Fitting a nanobody to Tindallia thioredoxin

The surface this nanobody covers on thioredoxin from Tindallia is a short helix and its neighbouring loops, where hydrophobic side chains lie among exposed backbone groups and a few charges. All structures, and all gains, losses and ties, are computed rather than measured.

Target sequence: MIKINTMKMWEACIEKQRIAMLYIGVTSCNVCHAMKPKIEKEMEKDPKVGIFEVNLDEIPEISGKHLVFAVPTLILFCQGKEIYRASRFIDIKELGMRLKVEVER

Starting binder: QVQLVETGGGSVQAGDSLTLSCAASERIDSLPFIGWYRQVPGKEREPVAALVWSTDEANYADSVEGRFTISRDNAKNTMYLRMSSLKPEDTAVYYCAALFRGSAGKIEFYWGQGTQVTVSS

A model of the two together, with the target as the first chain:
């Protein structure tokens, strides 16, 4: 995953990607750390999807921008518009199925 | 520890307005942001609105944009959600939520206990 360090960097990245995934966590979140390698493994199947991560300890503004009230949160964007999200319990199979639909379009 | 208390819920008719309040036990100008989500029993939480405290930027879920307004009163340590043109599908338990940065710099989520809003057709 590419680490997002500023809001301006995120705004630029999402504009450049047809399909983007944003993974949102905090440093103290053990579930966030445990889920990350599982999500990365699933994303290997779809190399055209931009995959980004944000730590809210560094950029808390992401929560207000994307209405994030729990971690982990995963959001998929197509052409800058949110098309899918999951919070706390991320279903890897559902994520994979949703991505295949969007990548193949 | 941050405590959040919601008030202002109730039963109203479709088309009515209702204003929810969220009182915080800590100064709200020290929070990165505060907002609202809602939940119908047996369904996933649905984000509603958030306010970035440092900039007053407000963001809304598509389902409520144009109908709901989030605001704050720093002197009262209180956030508000003004809900207008209410629909039966707005029926839910409404929770306020906040991100708090503790003394160790750690971000933690806090949630209130909820207030019921019921909209009859």
């Amino acid at each position: 995953m590419i680490k997002i360090n500023t809001m301006k960097m995120w705004e630029a990245c999402i504009e450049k990607q047809r399909i983007a995934m944003l993974y949102i966590g905090v440093t103290s979140c053990n579930v966030c750390h445990a889920m990350k390698p599982k999500i990365e493994k699933e994303m290997e199947k779809d190399p055209k999807v931009g995959i980004f991560e944000v730590n809210l300890d560094e950029i808390p503004e992401i929560s207000g921008k994307h209405l994030v009230f729990a971690v982990p949160t995963l959001i998929l964007f197509c052409q800058g518009k949110e098309i899918y999200r999951a919070s706390r319990f991320i279903d890897i199979k559902e994520l994979g199925m949703r991505l295949k639909v969007e990548v193949e379009r | 520890q941050v405590q959040l208390v919601e008030t202002g819920g109730g039963s109203v008719q479709a088309g009515d307005s209702l204003t929810l309040s969220c009182a915080a036990s800590e100064r709200i100008d020290s929070l990165p942001f505060i907002g609202w989500y809602r939940q119908v029993p047996g369904k996933e939480r649905e984000p509603v609105a958030a306010l970035v405290w440092s900039t007053d930027e407000a963001n809304y879920a598509d389902s409520v944009e144009g109908r709901f307004t989030i605001s704050r009163d720093n002197a009262k340590n209180t956030m508000y959600l003004r809900m207008s043109s209410l629909k039966p599908e707005d029926t839910a338990v409404y929770y306020c939520a906040a991100l708090f940065r503790g003394s160790a710099g750690k971000i933690e989520f806090y949630w209130g206990q909820g207030t019921q809003v019921t909209v009859s057709s």

Numbering runs sequentially along each chain, not by an antibody scheme. Mutations are always in the binder, and target residues are labelled as such. Each design is compared with the working design, the best so far.

At the start, the binder's CDR1 and CDR2 loops rest on the target helix around P60 to K65. Its CDR3 loop meets target V26, L56, D57 and F69 to V71, and its framework touches target L67 and F69.

Problem: What is the predicted outcome of F33W, G35S, E57D and N59L?

Solution: A large reduction, with no reliable pose. Tryptophan adds bulk where F33 lies on target S63 and G64, and leucine cannot make N59's hydrogen bond to the target G64 backbone. G35 and E57 only graze the target. No one mutation can be blamed.

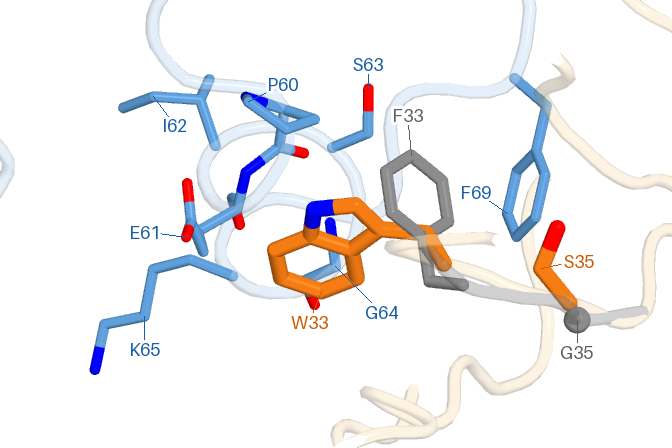
F33W and G35S overlaid on the earlier pose near target S63, G64 and F69, with old side chains gray, new ones orange and target residues blue. Throughout, dashed lines are the polar contacts of just the one model drawn; the description keeps to bonds found in a majority of the models.

Problem: Do A50S, L99N, I107V and F109L improve predicted binding?

Solution: No, they make it far worse, and the placement becomes uncertain. A50 and L99, both in light contact, turn polar. I107 and F109 shrink, which may loosen CDR3 on the hydrophobic patch around target L56.

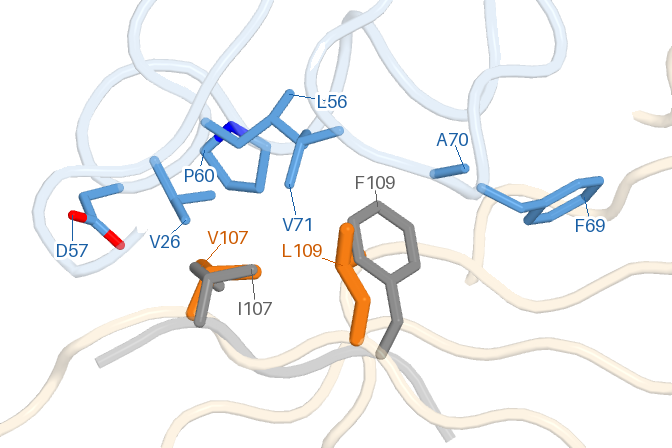
F109L and I107V near target V26, L56 and F69.

Problem: Is F109P an upgrade in modelled binding?

Solution: No, it is a steep downgrade, without a dependable pose. F109 spreads over target L56, F69, A70 and V71. Proline has far less reach and constrains the backbone, and either could explain the loss.

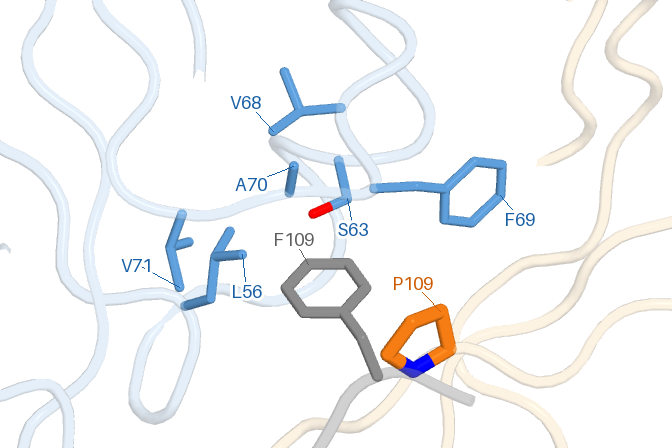
F109P near target L56 and F69 to V71.

Problem: Does the G35S variant gain or lose predicted affinity?

Solution: It loses heavily, and no trustworthy complex emerges. G35, in CDR1, only brushes target F69, so contacts explain little. There may be no room for a side chain, or the binder's fold may need glycine.

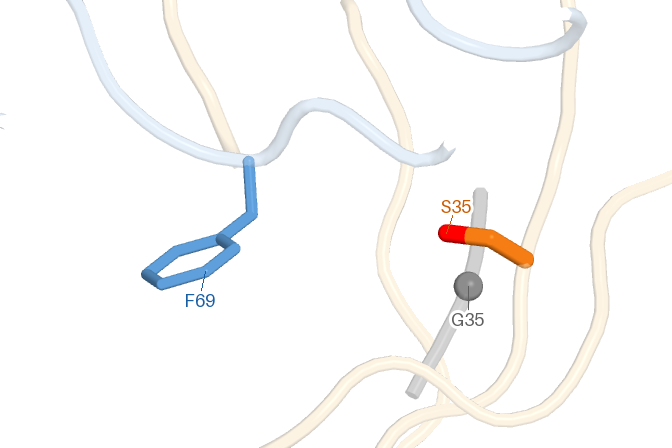
G35S beside target F69.

Problem: If the binder carried G35F, would its predicted binding get stronger?

Solution: No, it would weaken sharply, again with no settled pose. A ring could in principle stack on target F69, but the loss with both small polar and large hydrophobic residues suggests a need for glycine itself.

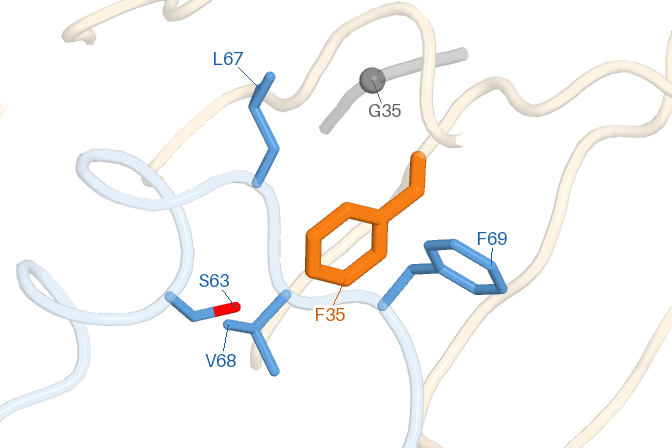
G35F near target L67, V68 and F69.

Problem: What is the predicted outcome of G35R, G105I, K106T and F109Y?

Solution: A large reduction, with the binder's position unresolved. G105 and K106 only skim target D57, while tyrosine brings a hydroxyl to F109's hydrophobic site. Losing G35 may be enough, given the earlier single mutations.

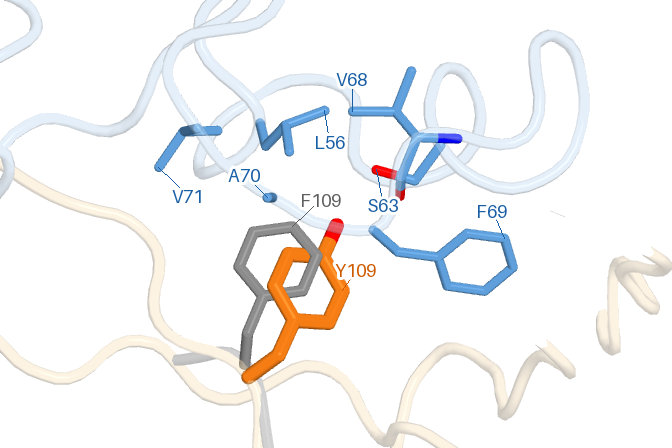
F109Y overlaid on the earlier pose near target L56, F69 and V71.

Problem: Does A97M improve predicted binding?

Solution: Yes. Both residues pack against target F69 from the base of CDR3, and flexible methionine may fit the ring more fully. Binder R45 gains a hydrogen bond to the target F69 backbone and I107 reaches target P60, although F109 comes away from target L56, F69 and A70. A97M joins the working design.

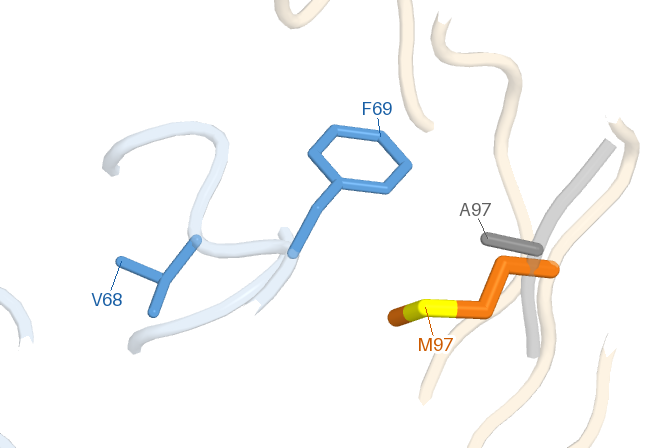
A97M beside target V68 and F69.

Problem: Are F33G, M97I, L99V and F109R an upgrade in modelled binding?

Solution: No, they are a downgrade. I97 and V99 both contact target F69, but glycine gives up F33's packing on the helix. Charged arginine only grazes the patch where F109 met target V26 and V71. These losses plausibly outweigh the new contacts.

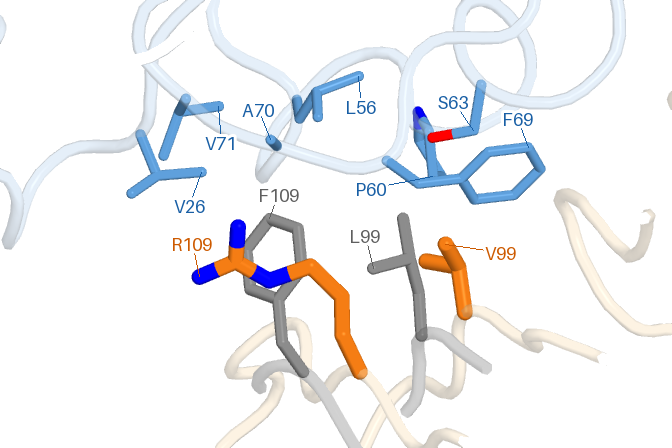
F109R and L99V near target L56, F69 and V71.

Problem: Does the N59S variant gain or lose predicted affinity?

Solution: It loses a great deal, and the pose becomes unreliable. N59, in CDR2, hydrogen-bonds to the target G64 backbone and lies against target K65 and L67. Serine is also polar, but probably too short to do the same.

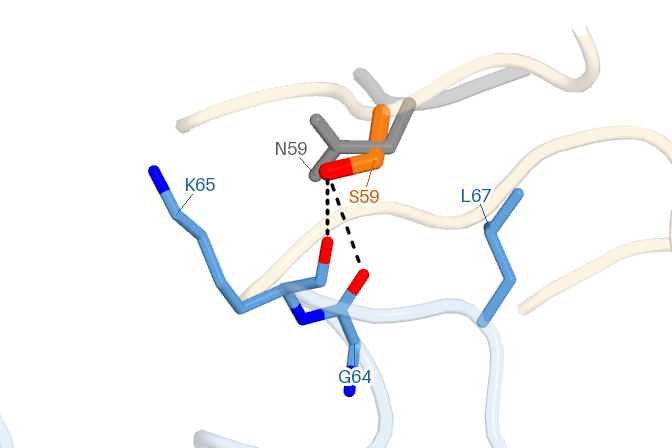
N59S near target G64, K65 and L67.

Problem: With F33T, A50R, N59D and L99M, would predicted binding get stronger?

Solution: No, it would weaken greatly, leaving no credible pose. Aspartate lacks the side-chain hydrogen donor that N59 can offer the target G64 backbone, and arginine may crowd A50's site by target L67 and F69. The shares of F33T and L99M are unknown.

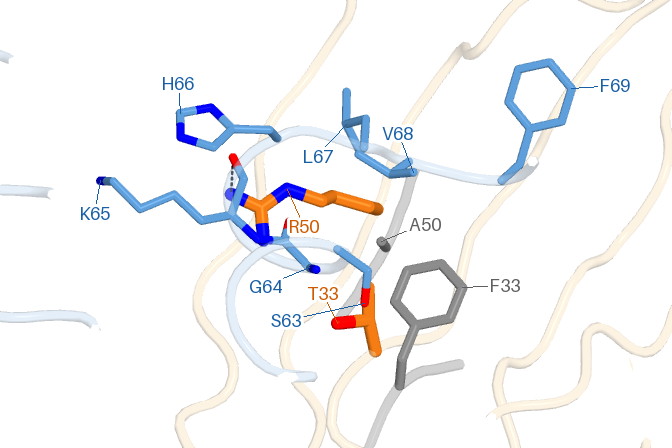
A50R and F33T near target S63, G64, L67 and F69.

Problem: What is the predicted outcome of F33V, K106L, I107A and F109P?

Solution: A large reduction, and the binder shifts. V33 still touches target G64, but L106 and P109 find no lasting contact. The backbone hydrogen bond from position 107 to target D57 disappears, as does R101's. F109P, already costly alone, is a likely contributor.

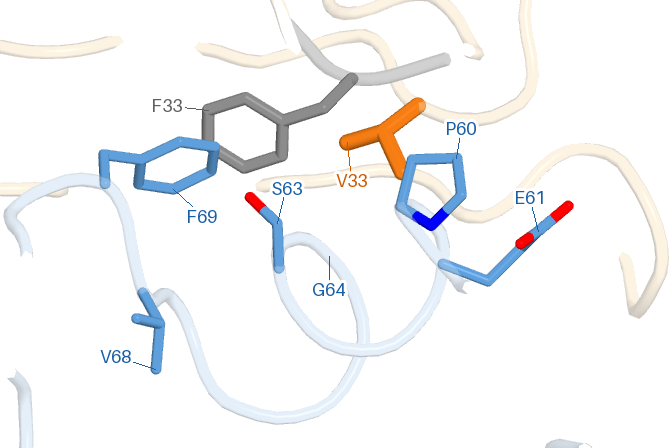
F33V near target S63, G64 and F69.

Problem: Do F33R, N59L, M97N and R101N improve predicted binding?

Solution: No, they make it much worse, with no convincing placement. Charged or polar groups replace the hydrophobic F33 and M97 beside target F69. The residues that hydrogen-bond to the backbones of target G64 and D57, N59 and R101, change too, so the cause is unclear.

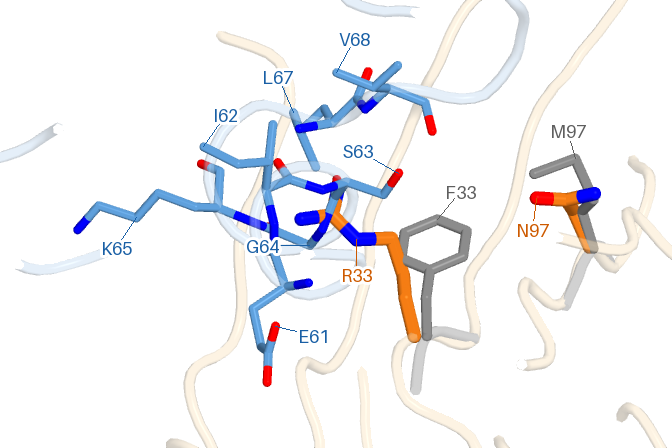
F33R and M97N overlaid on the earlier pose near target S63, G64 and V68.

Problem: Are E57N, R101I, G105R and K106H an upgrade in modelled binding?

Solution: No, they are a major downgrade, and the pose is in doubt. Binder E57 forms a salt bridge with target K65 in the working design, which neutral asparagine cannot. Isoleucine lacks R101's hydrogen-bonding side chain, and the lightly engaged positions 105 and 106 also change beside target D57. Lost polar contacts may be responsible.

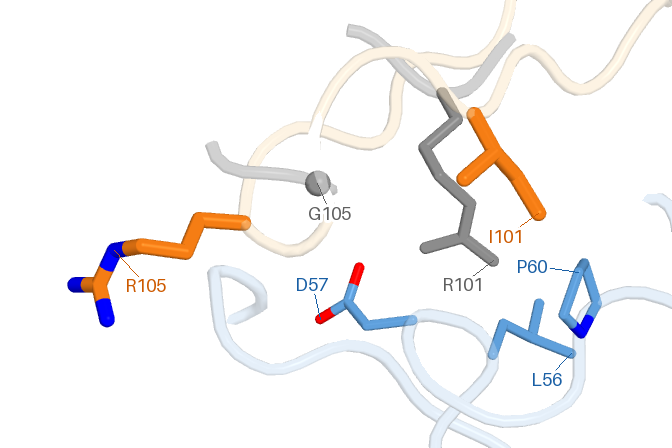
R101I and G105R overlaid on the earlier pose near target L56, D57 and P60.

Problem: Does the variant with F33I, A50L, N59A and I107L gain or lose predicted affinity?

Solution: It loses badly, and cannot be placed with confidence. Alanine removes N59's hydrogen-bonding group, probably damaging enough given N59S. The other mutations reshape hydrophobic side chains facing the target helix, and cannot be judged separately.

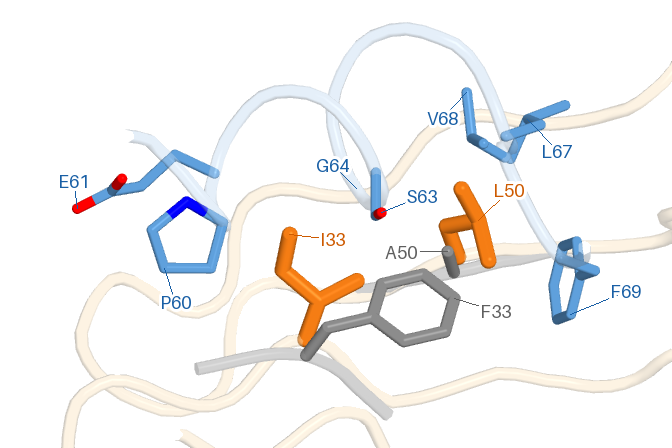
F33I and A50L overlaid on the earlier pose near target G64, L67 and F69.

Problem: With E57D, N59M, M97W and K106R, would predicted binding get stronger?

Solution: No, it would weaken markedly. R106 gains a salt bridge with target D57 and a hydrogen bond to target T27, and W97 stays on target F69. However, the shorter aspartate loses the bridge to target K65, and M59 touches target G64 without a hydrogen bond. The gains in CDR3 apparently cannot offset the losses.

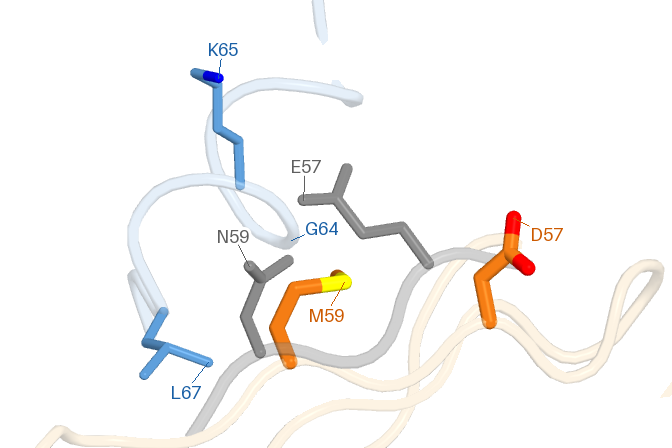
N59M and E57D near target G64, K65 and L67.

Problem: What is the predicted outcome of F33V alone?

Solution: A large improvement. Valine keeps the contacts with target S63 and G64 but leaves target F69. Binder A50 now packs against target G64 and F69, and L99 against target P60, though R45's hydrogen bond goes. Removing the ring probably lets its neighbours settle closer, a benefit hidden in the earlier combination. F33V is carried forward.

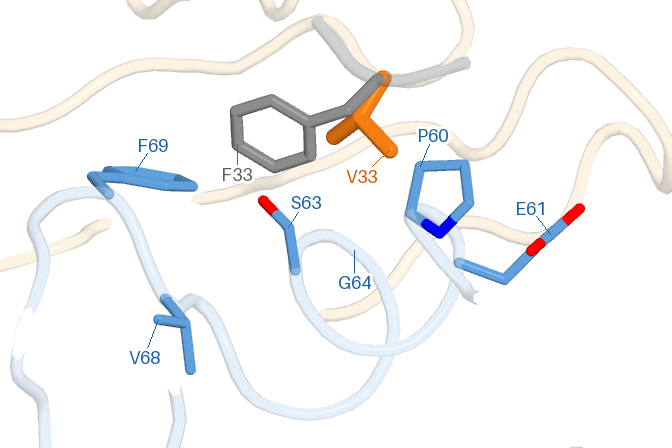
F33V near target P60, S63, G64 and F69.

Problem: Do M97A, K106E, I107A and F109P improve predicted binding?

Solution: No, they make it far worse. A97 still meets target F69, and A107 keeps the backbone hydrogen bond to target D57, but loses target P60. P109 abandons target L56, A70 and V71, while E106 puts like charge near target D57. Thinner CDR3 packing is a likely cause.

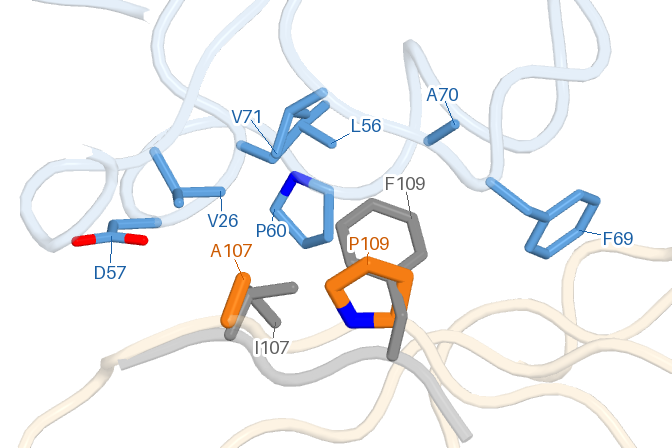
I107A and F109P near target L56, D57, P60 and F69.

Problem: Are P32A, W53V, M97A and K106L an upgrade in modelled binding?

Solution: Yes, they are an upgrade. A32 and A97 keep their contacts with target P60 and F69, and position 53 stays off the target. L106 packs against target D57, which lysine only grazed. Binder A50 adds target L67, F109 adds target V26, and W111 hydrogen-bonds to the target F69 backbone. Closer packing may explain the gain, but no mutation is isolated. All are kept, returning position 97 to alanine.

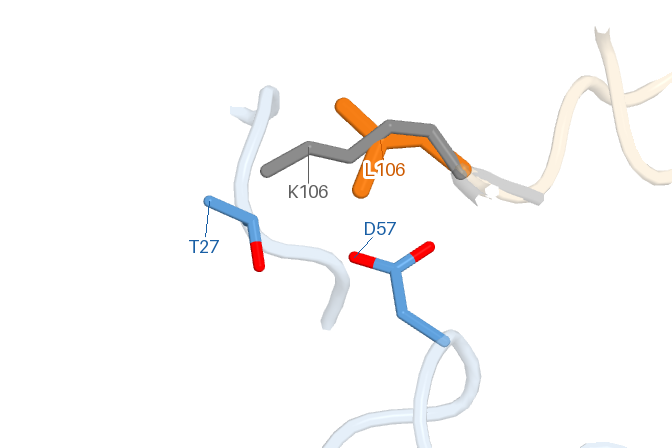
K106L beside target T27 and D57.

Problem: Does the variant with V33A, N59H, I107T and F109Y gain or lose predicted affinity?

Solution: It loses substantially. A33 still meets target S63, and T107 adds a hydrogen bond to target D57 while leaving target P60. H59 loses the bond to target G64, and Y109 drops target V26, L56 and A70. New hydrogen bonds, including some from binder Y37, seemingly do not compensate.

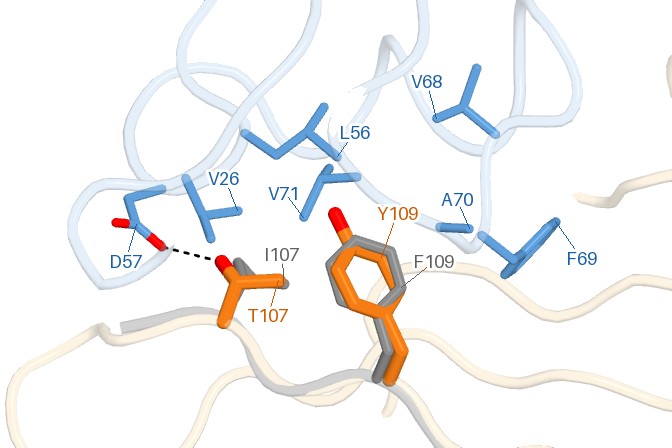
F109Y and I107T near target V26, L56, D57 and F69.

The best design overall carries P32A, F33V, W53V and K106L. It is predicted to bind far better than the start, with a confidently modelled interface.

Final binder: QVQLVETGGGSVQAGDSLTLSCAASERIDSLAVIGWYRQVPGKEREPVAALVVSTDEANYADSVEGRFTISRDNAKNTMYLRMSSLKPEDTAVYYCAALFRGSAGLIEFYWGQGTQVTVSS

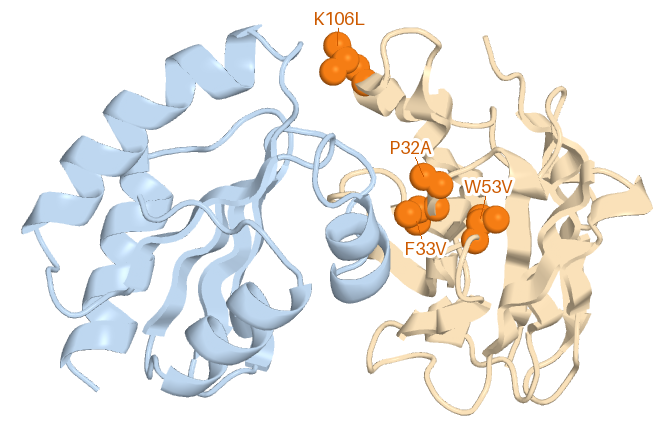
The final complex, with the target pale blue, the binder pale orange and side chains that differ from the start as orange spheres.

The predictions favor compact hydrophobic residues against this target's helix and F69: valine at binder position 33, with alanines at 32, 50 and 97. Methionine at 97 helps while F33 is present, but the best design does without it. The clearest needs are glycine at 35, asparagine at 59 for the target G64 backbone, and retaining F109, which spans target V26, L56 and F69 to V71.

Around target D57, the favored design uses R101 and the I107 backbone for hydrogen bonds and L106 for packing, although these positions change only in combinations. The predictions argue against a side chain at 35, proline at 109, and giving up N59's hydrogen bond or CDR3's hydrophobic packing for new polar contacts elsewhere.